Engineer: The target is the Spo0A C-terminal domain-containing protein from Bacillota: MNKKSIYRKVAKEYGVSVQEVKQEMQAALEHTYKNTPNDGITGAWQNKVPKKGEIPTPDELLRYAQREFLWKENGKG

The starting antibody Fv is: VH: QVQLVQSGAEVQKPGASVKVSCKASGYLAVLYSMNWVRQATGQGLEWMGWMILFSGRTGYAQKFQGRVTLTRNTSISTAYMELTSLRSEDTAVYYCATRGIFSLPEDFRFDYWGQGTLVTVSS VL: DIQLTQSPSSLSASVGDSVTITCRASQGIGNDLAWYQQRPGKVPEVLIYAASNLQSGVPSRFSGSGSGTDFTLTISSLQPEDVATYYCQKDSLAAWTFGQGTRLEIK

Predicted starting complex, target first:
């Protein structure tokens, strides 16, 4: 399923627009990347997400998550 | 890989409040909703509410409306459940549990549970 | 509000038996149903999602079927480690509902 369908499903389930989903995700990403917890783990995961700027877009995050899931499935065997 | 670690057991008196924390490690919380479920001894699972971690939007089971508040910290790595006006029947183990909200197809679904927090309400 | 009713409330069976647990929804929920196993002293773990899909790492003796309002969890060739309470759950992004549970004991 493509990214447009993913955003539509989330938007429909929570009763908001796709634009609201993307805007809220972007705001959360900005907040998260500027407020990295001092736990020794979160910063490392943040650095693994490919991004053109300093903060990933929602599309960049979803692409990474989909790839991480596929890699985890292959590594499971 | 994703682990949810909850705060320790609590003992409270009737009429007090309790706030249970749930810290996620590993994955970015932006991909999840956080759910809270409780279980009294020898009883079934009872859903309390959810939060979309990237937005802070919440929804509550009708039974708990007015008594439960779900929040998160600024980095959204830790979620909190606060239950007020405690009664003896609120004695239960309280779980946090994530649900992947962007999983389409089914092979992307993640479902992780915290270890549980025993809350005892007694005089 | 959707209610889930499980049958039976408890059951006892022997190693090697097949057992069936049912879950009925008060209204149609398509295939938005999951099955959970909770072993004594453990947290709940998902067995089946989307009514019939086996979660990764779950033994193939567990299977799920159904859609709409009537759903079934089948455990074939029971093993001693299957002692647990089993819950059905309406699985949606915004709200969860659990059945009341079915306690399984092994003779």

Where do they meet?

Analyst: On a mostly helical surface. Heavy chain (HC) loops cover the target's hydrophobic M25, L29, L61 and F69 and reach its acidic E20 and E24, while both HC and the light chain (LC) contact Y14. Numbering is sequential along each chain, and residues without a chain label are the target's. Every structure and every effect on binding here is a computed estimate, not a measurement.

Engineer: The first round is HC R57K/D107M. The arginine touches V16 and forms salt bridges with E20 and E24; the aspartate grazes F69. What happens?

Analyst: Predicted binding is weaker, with no reliable pose. Lysine keeps the charge but may not span both glutamates as arginine does.

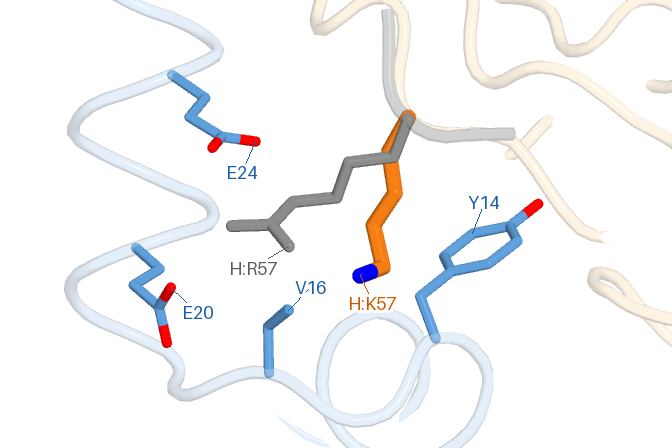
HC R57K beside Y14, V16, E20 and E24, with the old side chain gray, the new orange and target residues blue. These views use one predicted model apiece and draw its polar contacts as dashes; a bond that most other predictions lack is treated as absent in the text.

Engineer: What about HC G26E/Y27N in CDR-H1? Both original residues brush W45, and the glycine also I41.

Analyst: The model finds this far less likely to bind and cannot place it confidently. Such light contacts don't explain that; perhaps these residues shape the loop.

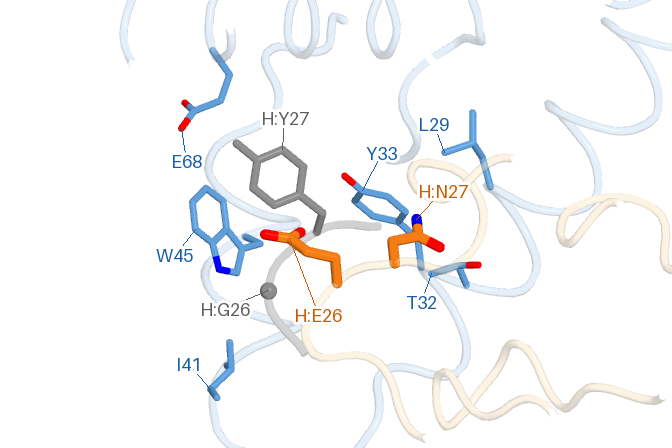
HC G26E/Y27N overlaid on the earlier pose, near I41 and W45.

Engineer: HC V30Y/F54W? The valine lies against M25, L29 and L61, the phenylalanine against E24 and M25.

Analyst: Much weaker predicted binding, without a dependable structure. Both side chains grow, possibly overcrowding the surface around M25.

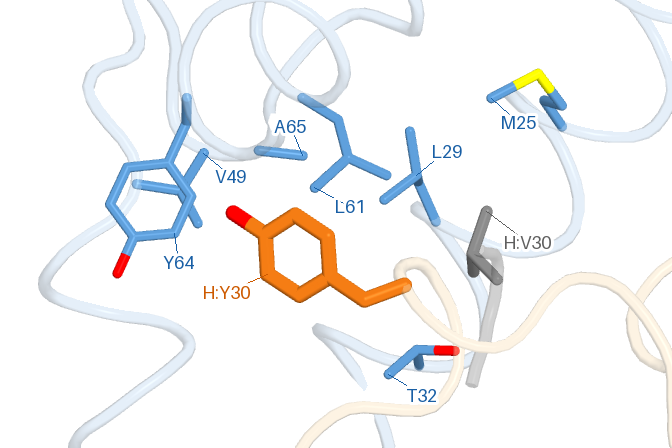
HC V30Y overlaid on the earlier pose, near M25, L29 and L61.

Engineer: HC I52T/I101P replaces two isoleucines resting on Y14. How does it fare?

Analyst: It is less likely to bind, by the model, and its placement is uncertain. Threonine offers the ring less hydrophobic surface, and proline may distort CDR-H3.

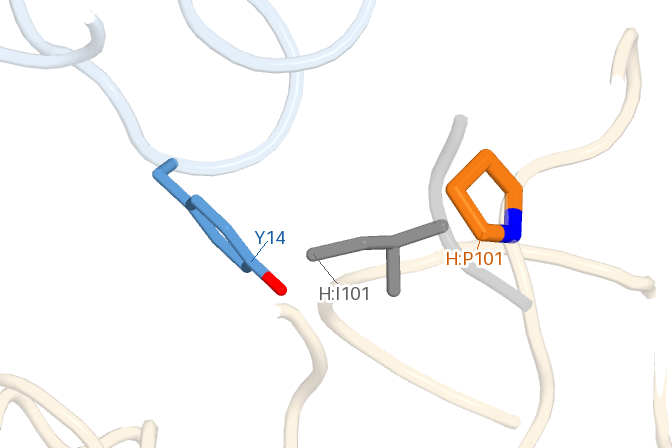
HC I101P beside Y14.

Engineer: And HC F102E/F108R? The first ring contacts I6, V10, M25 and L62, the second A65 and F69.

Analyst: Predicted binding weakens. The pose shifts, putting the glutamate against F69 and the arginine in a salt bridge with E73. That probably cannot repay removing a ring from a hydrophobic pocket.

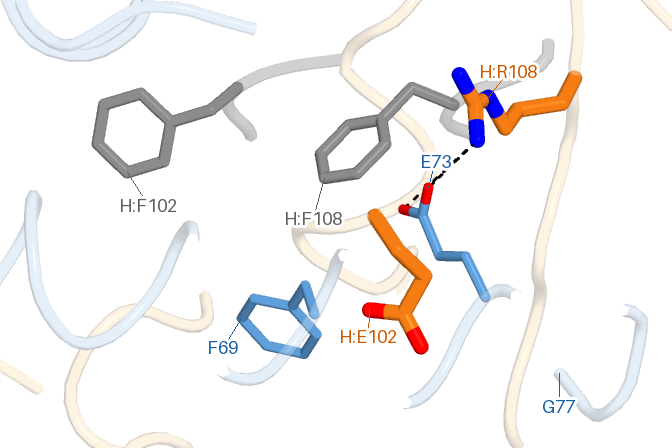
HC F102E/F108R near F69 and E73, with the old binder overlaid on the new pose.

Engineer: HC L28I/F110L? The leucine touches L61 and the phenylalanine F69.

Analyst: Predicted binding is stronger, making this the baseline. HC I28 reaches W45 and Y64 as well as L61, while HC L110 keeps F69. Isoleucine's branching may fit that patch better, though either mutation could contribute.

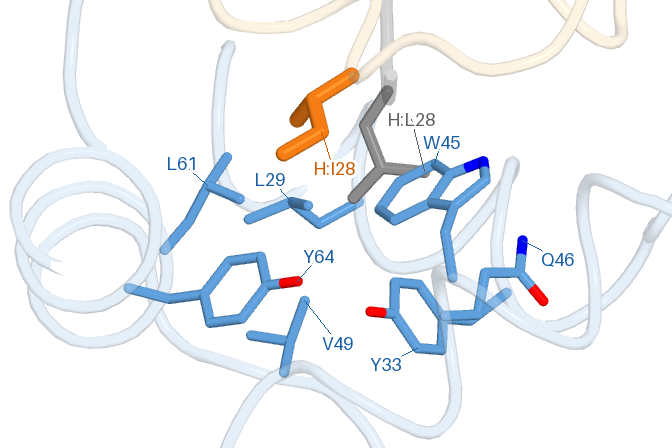
HC L28I among W45, L61 and Y64.

Engineer: HC R57Y/L110I changes the arginine paired with E20 and E24, and the leucine on F69. The result?

Analyst: Far less likely to bind, by the model. The tyrosine lies on Y14 and the isoleucine has no steady partner. Losing the salt bridges is a plausible cause.

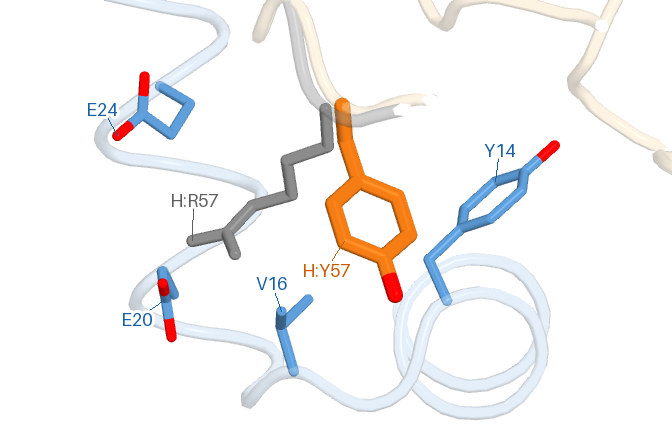
HC R57Y near Y14, E20 and E24.

Engineer: HC F54N/L110F? In the baseline, the phenylalanine covers V21, E24 and M25, and the leucine meets F69.

Analyst: Predicted binding is much weaker, and no pose is convincing. HC F110 was tolerated at the start, so I suspect the small, polar asparagine, which cannot replace a ring's packing.

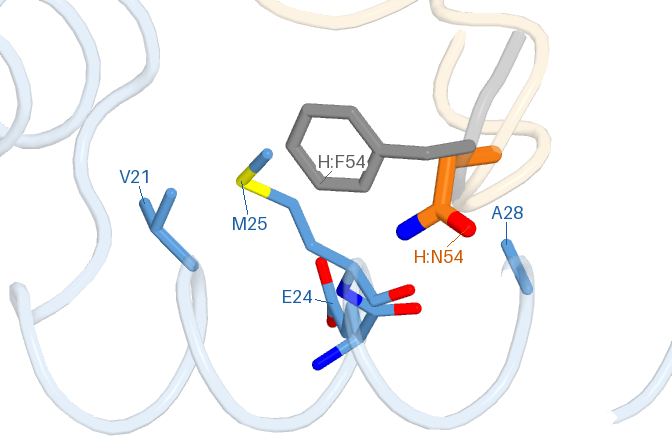
HC F54N overlaid on the earlier pose, near V21, E24 and M25.

Engineer: How about HC Y32N/D107F? The tyrosine skims F69, and the aspartate sits against the similarly charged E73.

Analyst: The model rates binding far less likely and leaves the geometry unresolved. Removing repulsion should help, so the contacts offer little explanation.

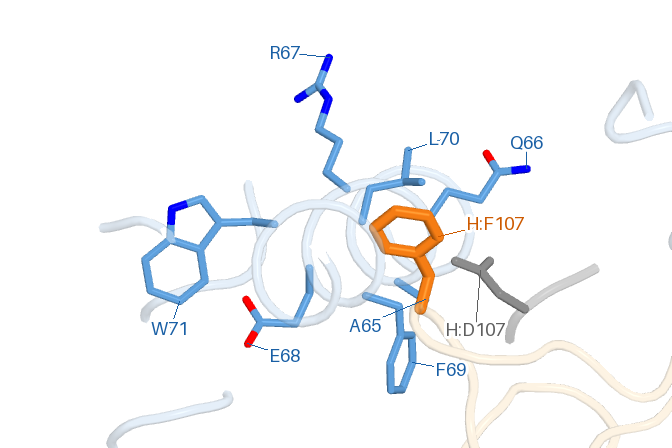
HC D107F overlaid on the earlier pose, near F69, L70 and W71.

Engineer: HC I52M/F54K? The isoleucine touches Y14; the phenylalanine, V21, E24 and M25.

Analyst: Weaker predicted binding. In a shifted pose, methionine contacts Y14, V16 and E24, while lysine touches E24 and A27, with a backbone hydrogen bond to E24. HC I28 and HC L31 both leave L61, which may outweigh those gains.

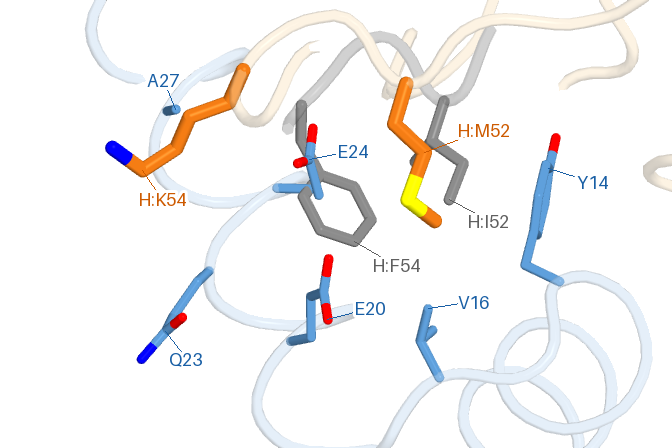
HC I52M/F54K near Y14, E24 and A27, with the old binder overlaid on the new pose.

Engineer: HC I28L/R57Y alters the isoleucine on W45, L61 and Y64, and the arginine on V16, E20 and E24. What follows?

Analyst: Binding is predicted to be far weaker, with no trustworthy pose. Tyrosine again removes the charge that complements the glutamates, and reverting to leucine may add to the cost.

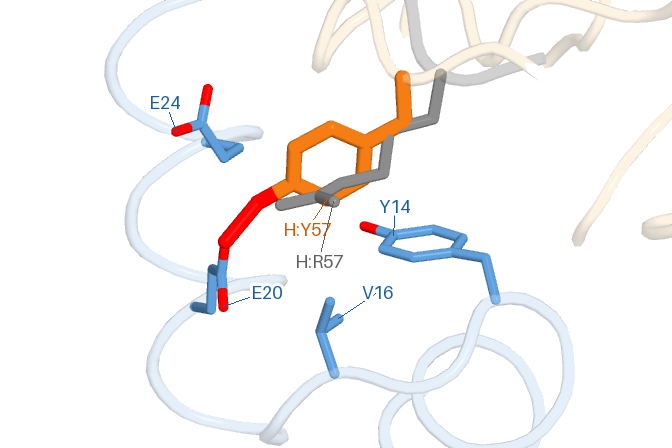
HC R57Y beside V16, E20 and E24.

Engineer: HC V30M/F54I/D107K/F108M? The first two positions flank M25; the others touch E73 and F69, respectively.

Analyst: Much less likely to bind, by the model. No clear pose emerges. Disturbed packing around M25 is plausible, but the four effects can't be separated.

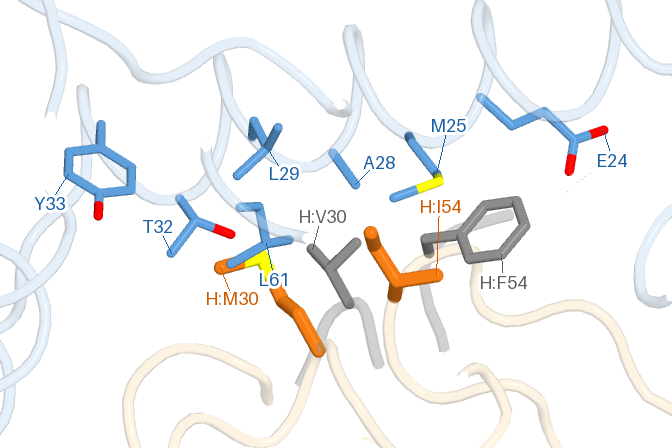
HC V30M/F54I around E24, M25, L29 and L61.

Engineer: And HC I28L/L31F? Both current residues contact L61, the isoleucine also W45 and Y64.

Analyst: Predicted binding comes out weaker. The phenylalanine reaches M25, L29 and L61, but the pose moves: HC V30 loses M25 and L61, and HC L28 only grazes L61 and A65. The larger ring may displace its neighbours.

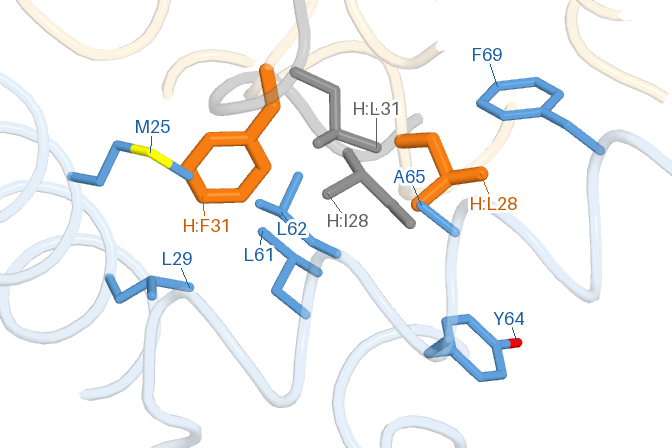
HC I28L/L31F near M25, L29, L61 and A65.

Engineer: HC I52L/L110R changes the isoleucine on Y14 and the leucine on F69. How does that do?

Analyst: Predicted binding is far stronger, and this becomes the baseline. HC L52 keeps Y14, LC A94 joins it there, and HC I101 gains V10, although HC S103 loses a hydrogen bond to K9. The arginine has no stable contact. Better packing around Y14 may be responsible, but neither mutation is tested alone.

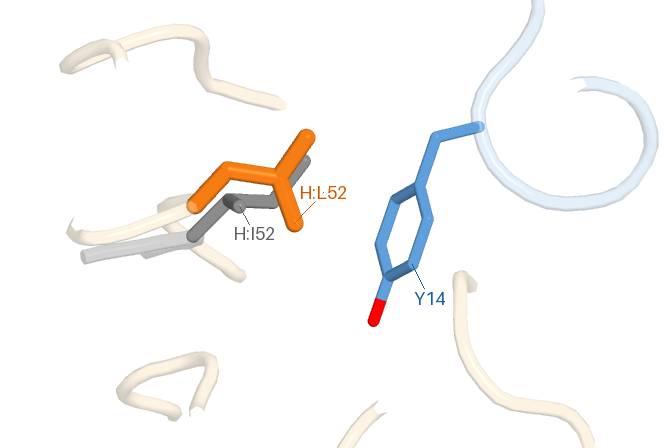
HC I52L beside Y14.

Engineer: HC W50L/S55F/R57K/I101R? Tryptophan and isoleucine touch Y14, the latter also V10. Serine meets E24, and arginine bridges E20 and E24.

Analyst: By the model, it is far less likely to bind, with no settled placement. It probably disrupts both the packing around Y14 and the neighbouring salt bridges.

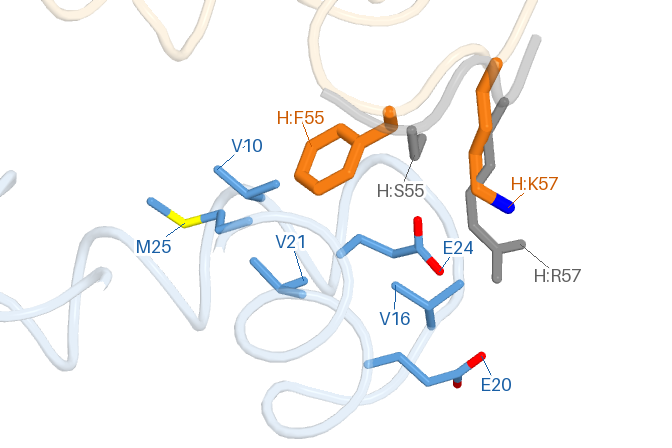
HC S55F/R57K near V16, E20 and E24.

Engineer: What of HC G100D/D107S/F108P/R110L? Of these CDR-H3 residues, only the phenylalanine has a steady contact, with F69.

Analyst: Predicted binding strengthens, so these are carried forward. The new aspartate, serine and leucine all meet W71. Serine also hydrogen-bonds to the K72 backbone, leucine covers F69, and proline brushes L70. The loop seems to resettle around W71, offsetting lost contacts such as HC I101 with V10.

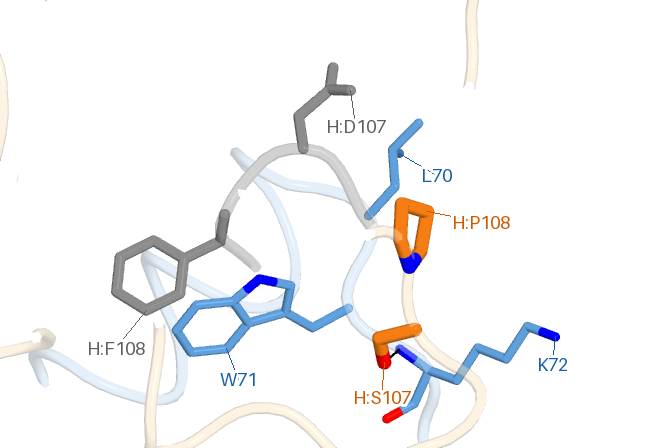
HC D107S/F108P near L70, W71 and K72, with the old binder overlaid on the new pose.

Engineer: Which design is best overall?

Analyst: That one, HC L28I/I52L/G100D/D107S/F108P/F110L relative to the start, with far stronger predicted binding and a confidently modelled interface: VH: QVQLVQSGAEVQKPGASVKVSCKASGYIAVLYSMNWVRQATGQGLEWMGWMLLFSGRTGYAQKFQGRVTLTRNTSISTAYMELTSLRSEDTAVYYCATRDIFSLPESPRLDYWGQGTLVTVSS VL: DIQLTQSPSSLSASVGDSVTITCRASQGIGNDLAWYQQRPGKVPEVLIYAASNLQSGVPSRFSGSGSGTDFTLTISSLQPEDVATYYCQKDSLAAWTFGQGTRLEIK

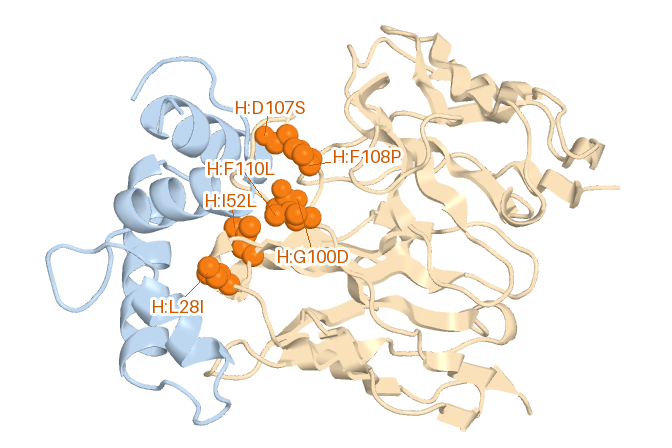
The final complex, with the target pale blue, the binder pale orange and side chains that differ from the start as orange spheres.

Engineer: So what does this target want?

Analyst: The predictions favor medium-sized aliphatic residues at HC 28, 30 and 31 around L61, phenylalanines at HC 54 and 102 against V21 and M25, and arginine at HC 57 for E20 and E24. They also favor enclosing Y14 with HC W50, HC L52, HC I101, LC L93 and LC A94, and a CDR-H3 that covers F69 and W71 while hydrogen-bonding to K72.

They disfavor extra bulk at HC 30 or 31, charge at HC 102, and replacing HC F54 or HC R57, even with similar residues. Lightly contacting CDR-H1 residues also deserve caution. Since the mutations always come in groups, each single-position preference remains an inference.